The target is the small ribosomal subunit biogenesis GTPase RsgA.

Target sequence: MIGVIVKGIGGFYFVKVDDKVYRCKARGIFRKEGIVPRVGDEVSIVVQEGQESVIDRIFPRRNEFLRPAIANVDRLIIVMAAMRPEPNLTILDRFLVMAEQHRTSVVICLNKIDLDNGEVRRVFAETYKTVYPLVFTSTVTGDGIQTLKGLMAGKKCCFAGPSGVGKSNLLNRLEGRVIAETGEISNKSQRGKHTTRHVELYELEGGGLVFDTPGFTSFDILEAEEDQLAYLYPEMVPLIGKCRYDNCRHLAEPDCRIRDAVASGSIHRSRYESYCSQMKEIQEKRKYQ

Starting minibinder sequence: MDEEKRDRLLEKIRKLSRRIIEKYGDKLDGEDARRFIKNIDNAEKFFILHGVGSKNPEELLKELEKRKKEVEDPILKEYYEEAIEIVEEYRD

The predicted pose of the binder on its target:
Amino acid sequence: MIGVIVKGIGGFYFVKVDDKVYRCKARGIFRKEGIVPRVGDEVSIVVQEGQESVIDRIFPRRNEFLRPAIANVDRLIIVMAAMRPEPNLTILDRFLVMAEQHRTSVVICLNKIDLDNGEVRRVFAETYKTVYPLVFTSTVTGDGIQTLKGLMAGKKCCFAGPSGVGKSNLLNRLEGRVIAETGEISNKSQRGKHTTRHVELYELEGGGLVFDTPGFTSFDILEAEEDQLAYLYPEMVPLIGKCRYDNCRHLAEPDCRIRDAVASGSIHRSRYESYCSQMKEIQEKRKYQ
Amino acid sequence: MDEEKRDRLLEKIRKLSRRIIEKYGDKLDGEDARRFIKNIDNAEKFFILHGVGSKNPEELLKELEKRKKEVEDPILKEYYEEAIEIVEEYRD
């Protein structure tokens, strides 16, 4: 049977297969190989009548994160608020770079649009609409909630974004529920899904799973080298290798295709400014190493 | 387009995405496989964004035809061709 680890606690792993959850032990070989099953792992299980079910195989992870310890995030929903707090595009661009580093598909969600007179939506559309999927939402009016549900259906999703942008309100609007099929954990309440002690997947009405985690509130650029950063900007990728100089870092070099694209407006200036700031950070870190 | 029809269309598109990945995914390795899966995921998100926001199947078909013309990858063209056929089935 093939399923998804939705929770790990007390040395047991709870694996969802269709509409059923199996309490499983992991084989000792995984510990010997240094493999720790994570919430979000896709696994093969052996179900035995009257005995403990066993995780037989852990399939290769498409992506993974250390904090929280999760795997196979199909879509990262990066939430910004139109107001209170005002959106910081530098912070958003850091989330986007992190998602690219971890090979994670992204949806940008601009929340609280009921507070926006249209100006913030226009800025987001100009900056991101041609680069990333962009959804405008309000939990007050219900705008965009059906679109967000459609993007999350059948996927393992995780929220990210600064504090106060409405991630919890969006989750409540999506009406997620605790996955508790085994009977030993049937008393699990929604009270536990907002704790910081462990991660689990909740099932959304209409299909789809969401990681119930404190979320990603910030990210650092820890792994990108100078020659890798431009590959983490999707709008830059088609232009890499087309500059006059083979080792162009797209900062001040003459005849740079990426800087030409910024000048023409096909790459938004704020995206390039984030690139330059992040490149400076990478260079500063290298100095002290 | 009513909510039930829309939900069935979205489910068919998700099935199309899985079918295309299964058809071609085993024939690729490394970065080619990752890029392929990323491209199919982007096409699915495109469909969902326009499918939920479109007022009628004609609007959705117009956007799908436009996107089909813009892509160069023959597998993505196949994806959009099948997506168009799926939407055609729901045209009243």

All structures and binding outcomes here are computed predictions, and none comes from an experiment.

Once R14Y/L49V/V52F is made, the binder is predicted to grip the target far more loosely than the starting design, which remains the current lead. Before the swaps, binder R14 grazes target G150 and A153, while L49 and V52 rest on target P133 and T147, respectively. The variant has no reliable pose, so its contacts cannot tell us which swap is responsible.

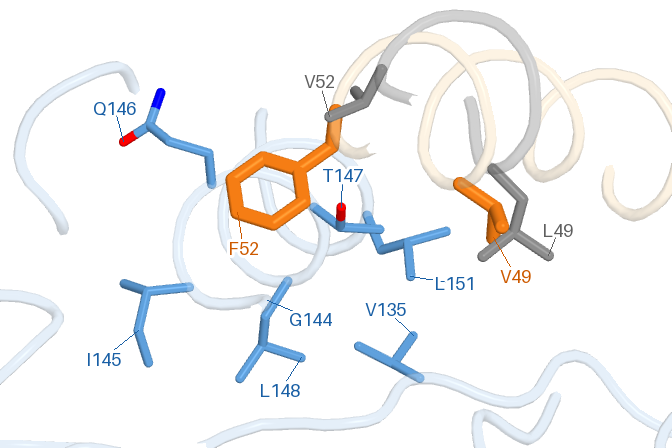
L49V/V52F overlaid on the earlier pose near target Q146, T147 and L151, with old side chains gray, new ones orange and target residues blue. Only one of the repeated predictions is pictured each time, with dashes for its possible hydrogen bonds; a bond that most other predictions lack is treated as absent in the text.

Against the target, the R6Y/E31L design is predicted to perform far worse than the current lead. Binder R6 originally brushes target Q146, and binder E31 brushes target R103. Both swaps trade a charge for a more hydrophobic group, but such light contacts do not explain why the binder can no longer be placed with confidence.

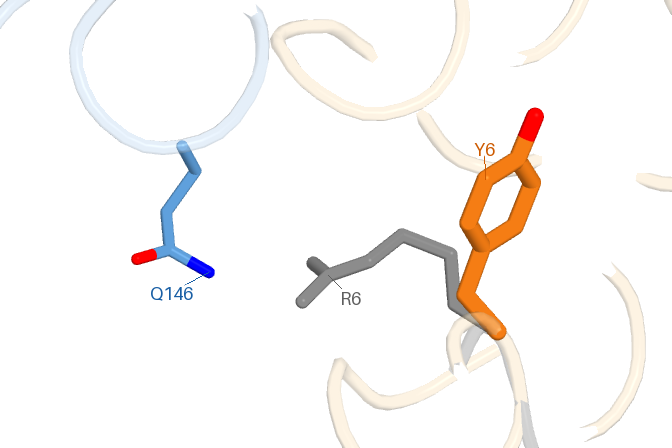
R6Y overlaid on the earlier pose beside target Q146.

Note on E44Q/K45T/I48V: predicted binding goes down sharply. In the lead's second helix, E44 forms salt bridges with target R75 and K155, and I48 sits against target G150 and L151. Binder K45 lies on target R75, P133 and L151 and hydrogen-bonds to S105 and the V106 backbone. Neutralizing the acid while shortening the other two side chains may remove too much support, and no dependable pose emerges.

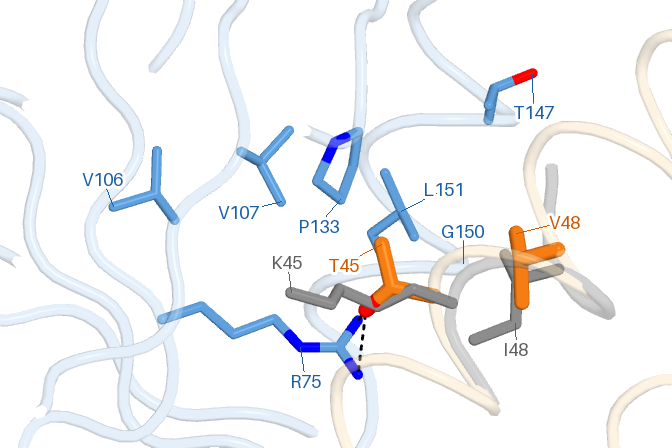
K45T/I48V with target R75, V106, P133, G150 and L151.

Here's the takeaway for L49V/V52F/R67Q: modelled binding improves. The smaller binder V49 contacts target L151 in place of P133, and the F52 ring covers target Q146 as well as T147, plausibly burying more surface. Binder position 67 has no lasting contact either way. The first design shares L49V/V52F, which suggests that R14Y is the liability there, although R67Q also differs. All three swaps carry forward into the current lead.

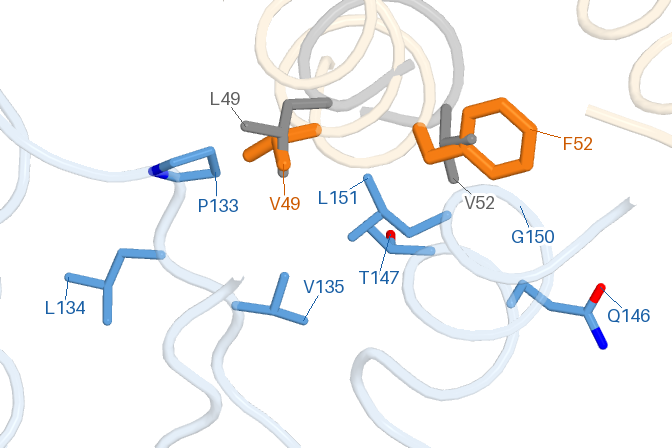
L49V/V52F with target P133, Q146, T147 and L151.

Given D41N/Y79W, the design is expected to fall short of the current lead in binding the target. Binder D41 has a salt bridge with target R75 and a hydrogen bond to S105. The variant docks differently, with its neutral N41 against target V237. Losing the charge may contribute, but binder position 79, though it makes no steady contact, could act through the fold.

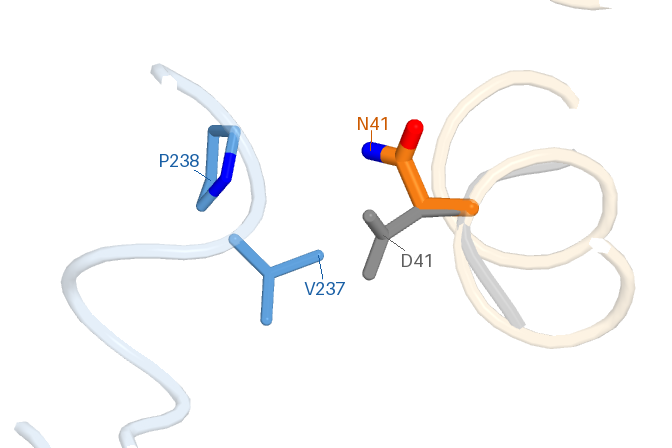
D41N near target V237 and P238, with the old binder overlaid on the new pose.

If R6K/E44D is made, binding to the target is likely to be much poorer, and the prediction offers no trustworthy pose. In the current lead, binder R6 hydrogen-bonds to target Q146, and E44 pairs with target R75 and K155. Both swaps preserve charge, so geometry probably matters: aspartate is a carbon shorter than glutamate, and lysine lacks arginine's broad hydrogen-bonding tip.

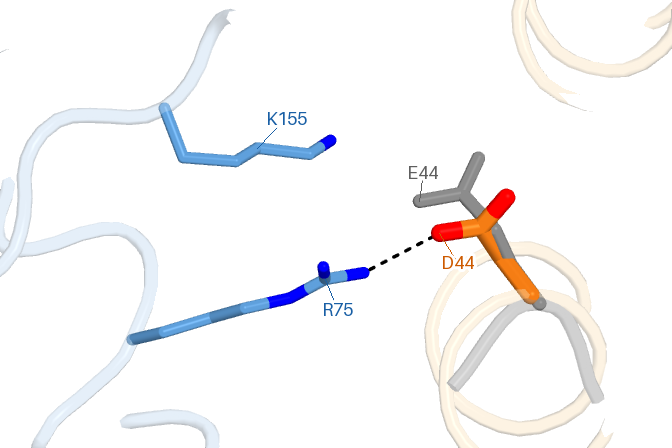
E44D with target R75 and K155.

Once R34W/E44D is made, the binder is expected to hold the target far more loosely than the current lead does. Binder R34 lies against target R103, so tryptophan would remove a close pairing of positive charges, yet no convincing pose results. E44D is shared with the previous design, which points toward a need for glutamate's reach to target R75 and K155 without proving it.

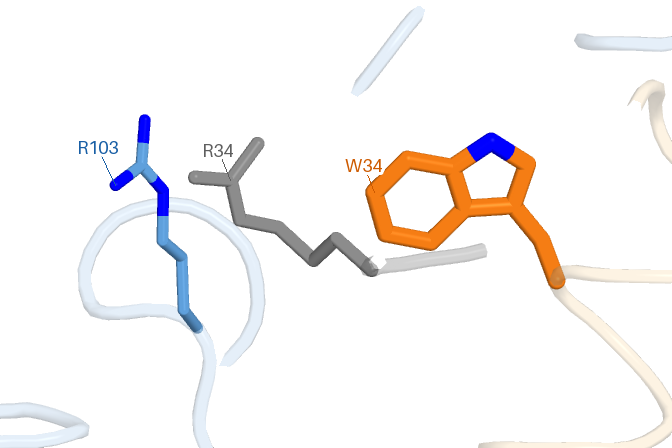
R34W overlaid on the earlier pose beside target R103.

Against the target, the R14K/K45G design is predicted to perform far better than the current lead. Where binder R14 only skims target A153, K14 hydrogen-bonds to the backbone of G150 and A153, whose carbonyl oxygens suit a lysine's amino group. Binder G45 gives up the old lysine's hydrogen bonds to target S105 and V106 and hardly reaches R75, P133 or L151.

Elsewhere, binder R34 gains a hydrogen bond to the target's R61 backbone and contact with R62, and binder K38 settles against target R103. Binder D41 loses its salt bridge to target R75 and its hydrogen bond to S105. Removing a long, positive side chain beside target R75 may let the helix seat better, though neither swap is tested alone. Both join the current lead.

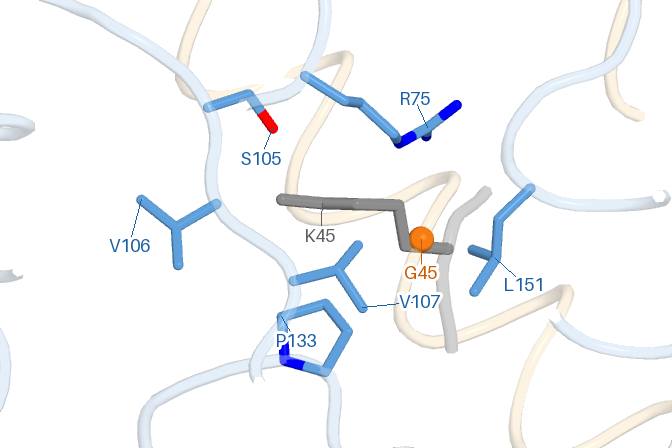
K45G with target R75, S105, V106, P133 and L151.

Note on R35M/E70L/E81R: computed binding goes up. Binder R35 puts a positive charge near target R103, whereas the neutral M35 rests against it, presumably easing repulsion. Binder L70 meets target T130, where E70 has no steady partner, and the unchanged binder E72 gains contact with target P238. Binder position 81 stays out of the interface. The credit cannot be divided, and all three swaps enter the current lead.

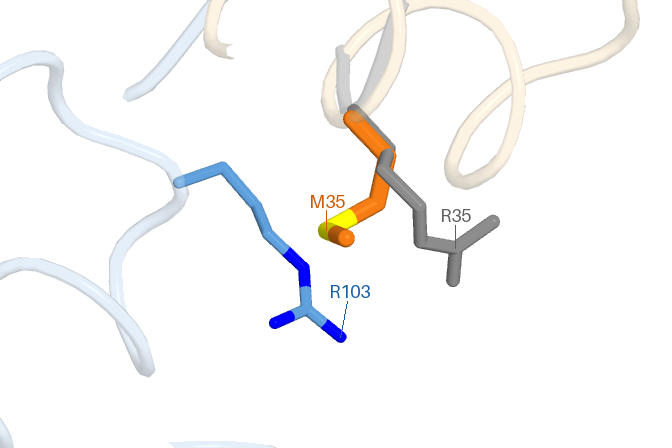
R35M beside target R103.

Here's the takeaway for E31L/K38L/E44L: predicted binding deteriorates severely. Each swap removes ionic pairing: binder E31 with target R103, binder K38 with target E100, and binder E44 with target R75 and K155. K38 also lies along target R103, T104 and S105. Leucine cannot complement this charged surface, a likely reason why no reliable pose remains.

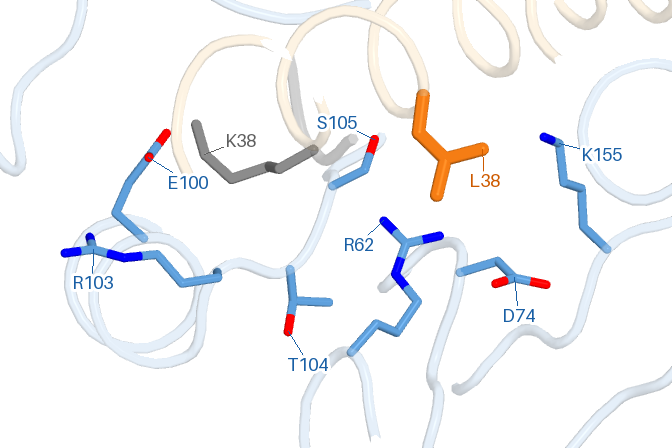
K38L overlaid on the earlier pose near target E100, R103, T104 and S105.

Given D41N/N42K/Y79W, the design is expected to fall far short of the current lead in binding. In the lead, binder D41 now forms salt bridges with target R62 and K155, and binder N42 hydrogen-bonds to target S105 and the V106 backbone. The variant shifts pose, with N41 bonding to the backbone of target V237 and I240, and K42 just grazing V237. Lysine may be too long for the small polar site that N42 occupies.

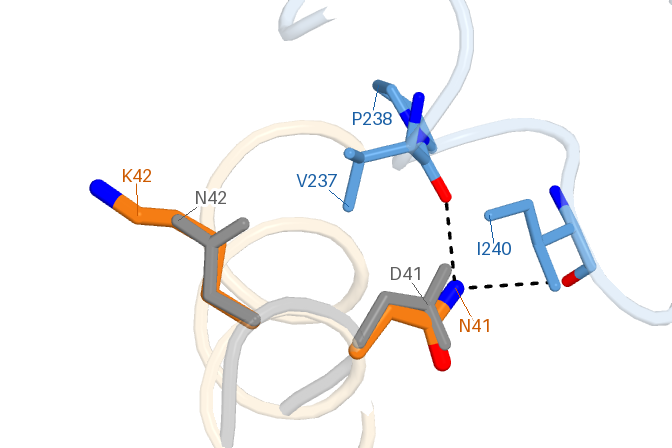
D41N/N42K near target V237, P238 and I240, with the old binder overlaid on the new pose.

If K27L/D41N/N42K is made, binding is predicted to be much poorer. Binder position 27 has no consistent contact before or after. The pose changes again, taking binder N41 to the backbone of target V237 and I240 and leaving K42 in faint contact with V237. Since this happens without Y79W, the shared D41N/N42K pair is the likely cause.

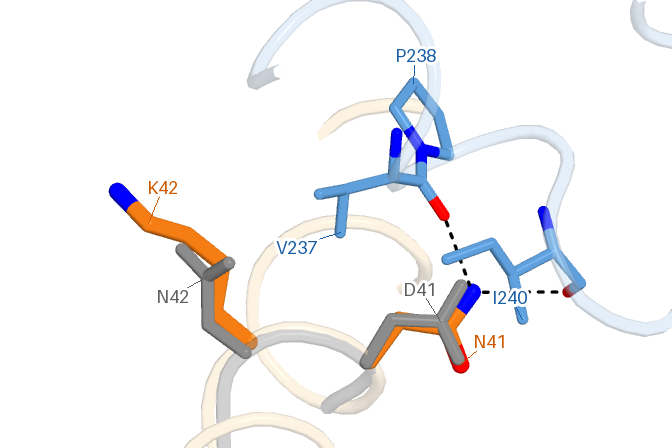
D41N/N42K beside target V237, P238 and I240, with the old binder superimposed on this variant's pose.

Once K14F/K38H/F46I is made, the modelled binder grips far more loosely than the current lead does. Binder F14 touches target A153, but its ring cannot make lysine's hydrogen bonds. Binder H38 has only a hydrogen bond to target E100 in place of a salt bridge. Binder F46 spans target T130, V131, Y132 and P133, while I46 reaches only P133. Binder R34, M35 and D41 also lose interactions with target R62, R103 and K155, respectively, so the cost is probably spread across the interface.

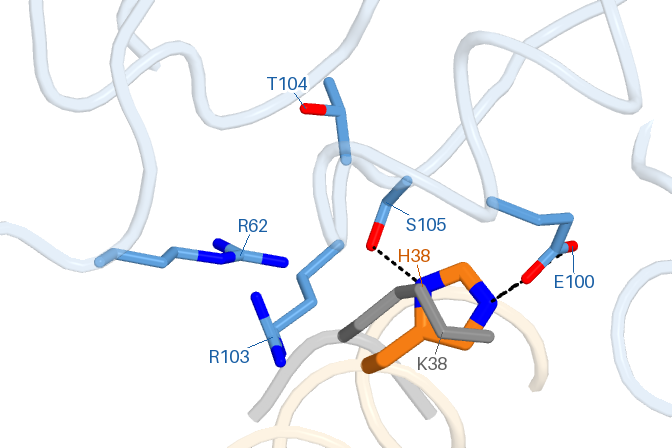
K38H with target R62, E100, R103, T104 and S105.

Against the target, the D41N/G53D design is predicted to perform on par with the current lead, which is kept. Binder N41 retains a backbone hydrogen bond to target R75 and exchanges the salt bridges to R62 and K155 for a hydrogen bond to K155. Relief from the nearby negative charge of target D74 may offset that loss. Binder position 53 makes no lasting contact either way. D41N therefore need not disturb the pose, which casts more suspicion on its earlier companions, N42K and Y79W.

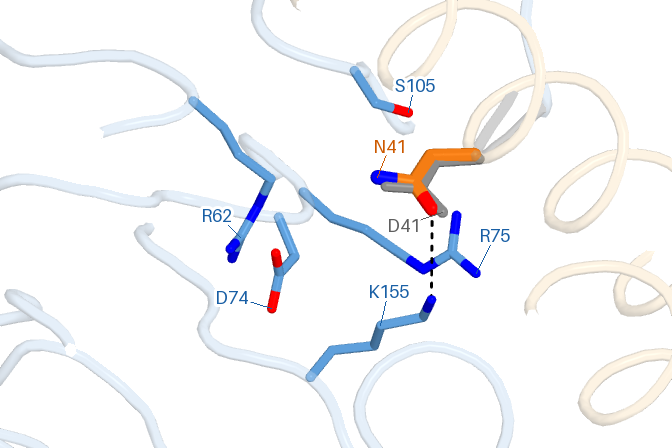
D41N with target R62, D74, R75, S105 and K155.

The best design overall carries R14K/R35M/K45G/L49V/V52F/R67Q/E70L/E81R. It is predicted to bind far better than the start, and its interface is modelled with confidence.

Final sequence: MDEEKRDRLLEKIKKLSRRIIEKYGDKLDGEDARMFIKNIDNAEGFFIVHGFGSKNPEELLKELEKQKKLVEDPILKEYYREAIEIVEEYRD

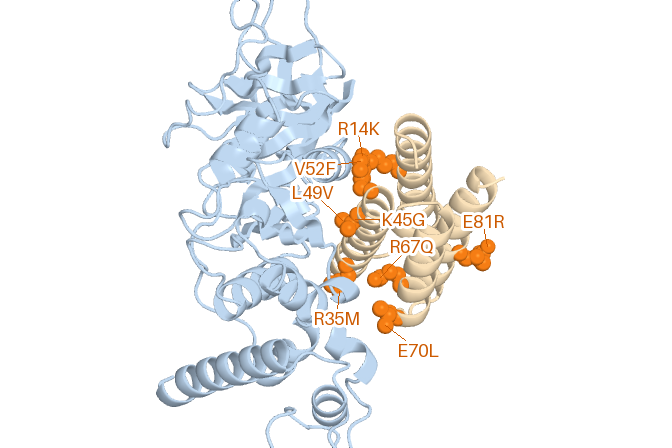
The whole final complex, with the target pale blue, the binder pale orange and side chains that differ from the start as orange spheres.

The predictions favor a binder whose second helix matches both the charged and the nonpolar parts of this site. On the charged side, they favor binder E31 facing target R103, K38 facing target E100 and the full length of E44 facing target R75 and K155, with neutral M35 against target R103. Binder N42 supplies compact hydrogen bonding at target S105 and V106, while position 41 can accept aspartate or, in at least one setting, asparagine.

On the nonpolar side, they favor aromatic binder F46 across target T130 to P133, aliphatic I48 and V49 around target L151, and F52 over target Q146 and T147. The other helices contribute K14 at the backbone of target G150 and A153, which arrives together with the space-making G45, and L70 at target T130.

Because the swaps come in groups, these preferences are inferences. The predictions argue against aromatics at binder position 14, shortening or neutralizing E44, pairing N42K with D41N, and replacing salt-bridging residues with leucine.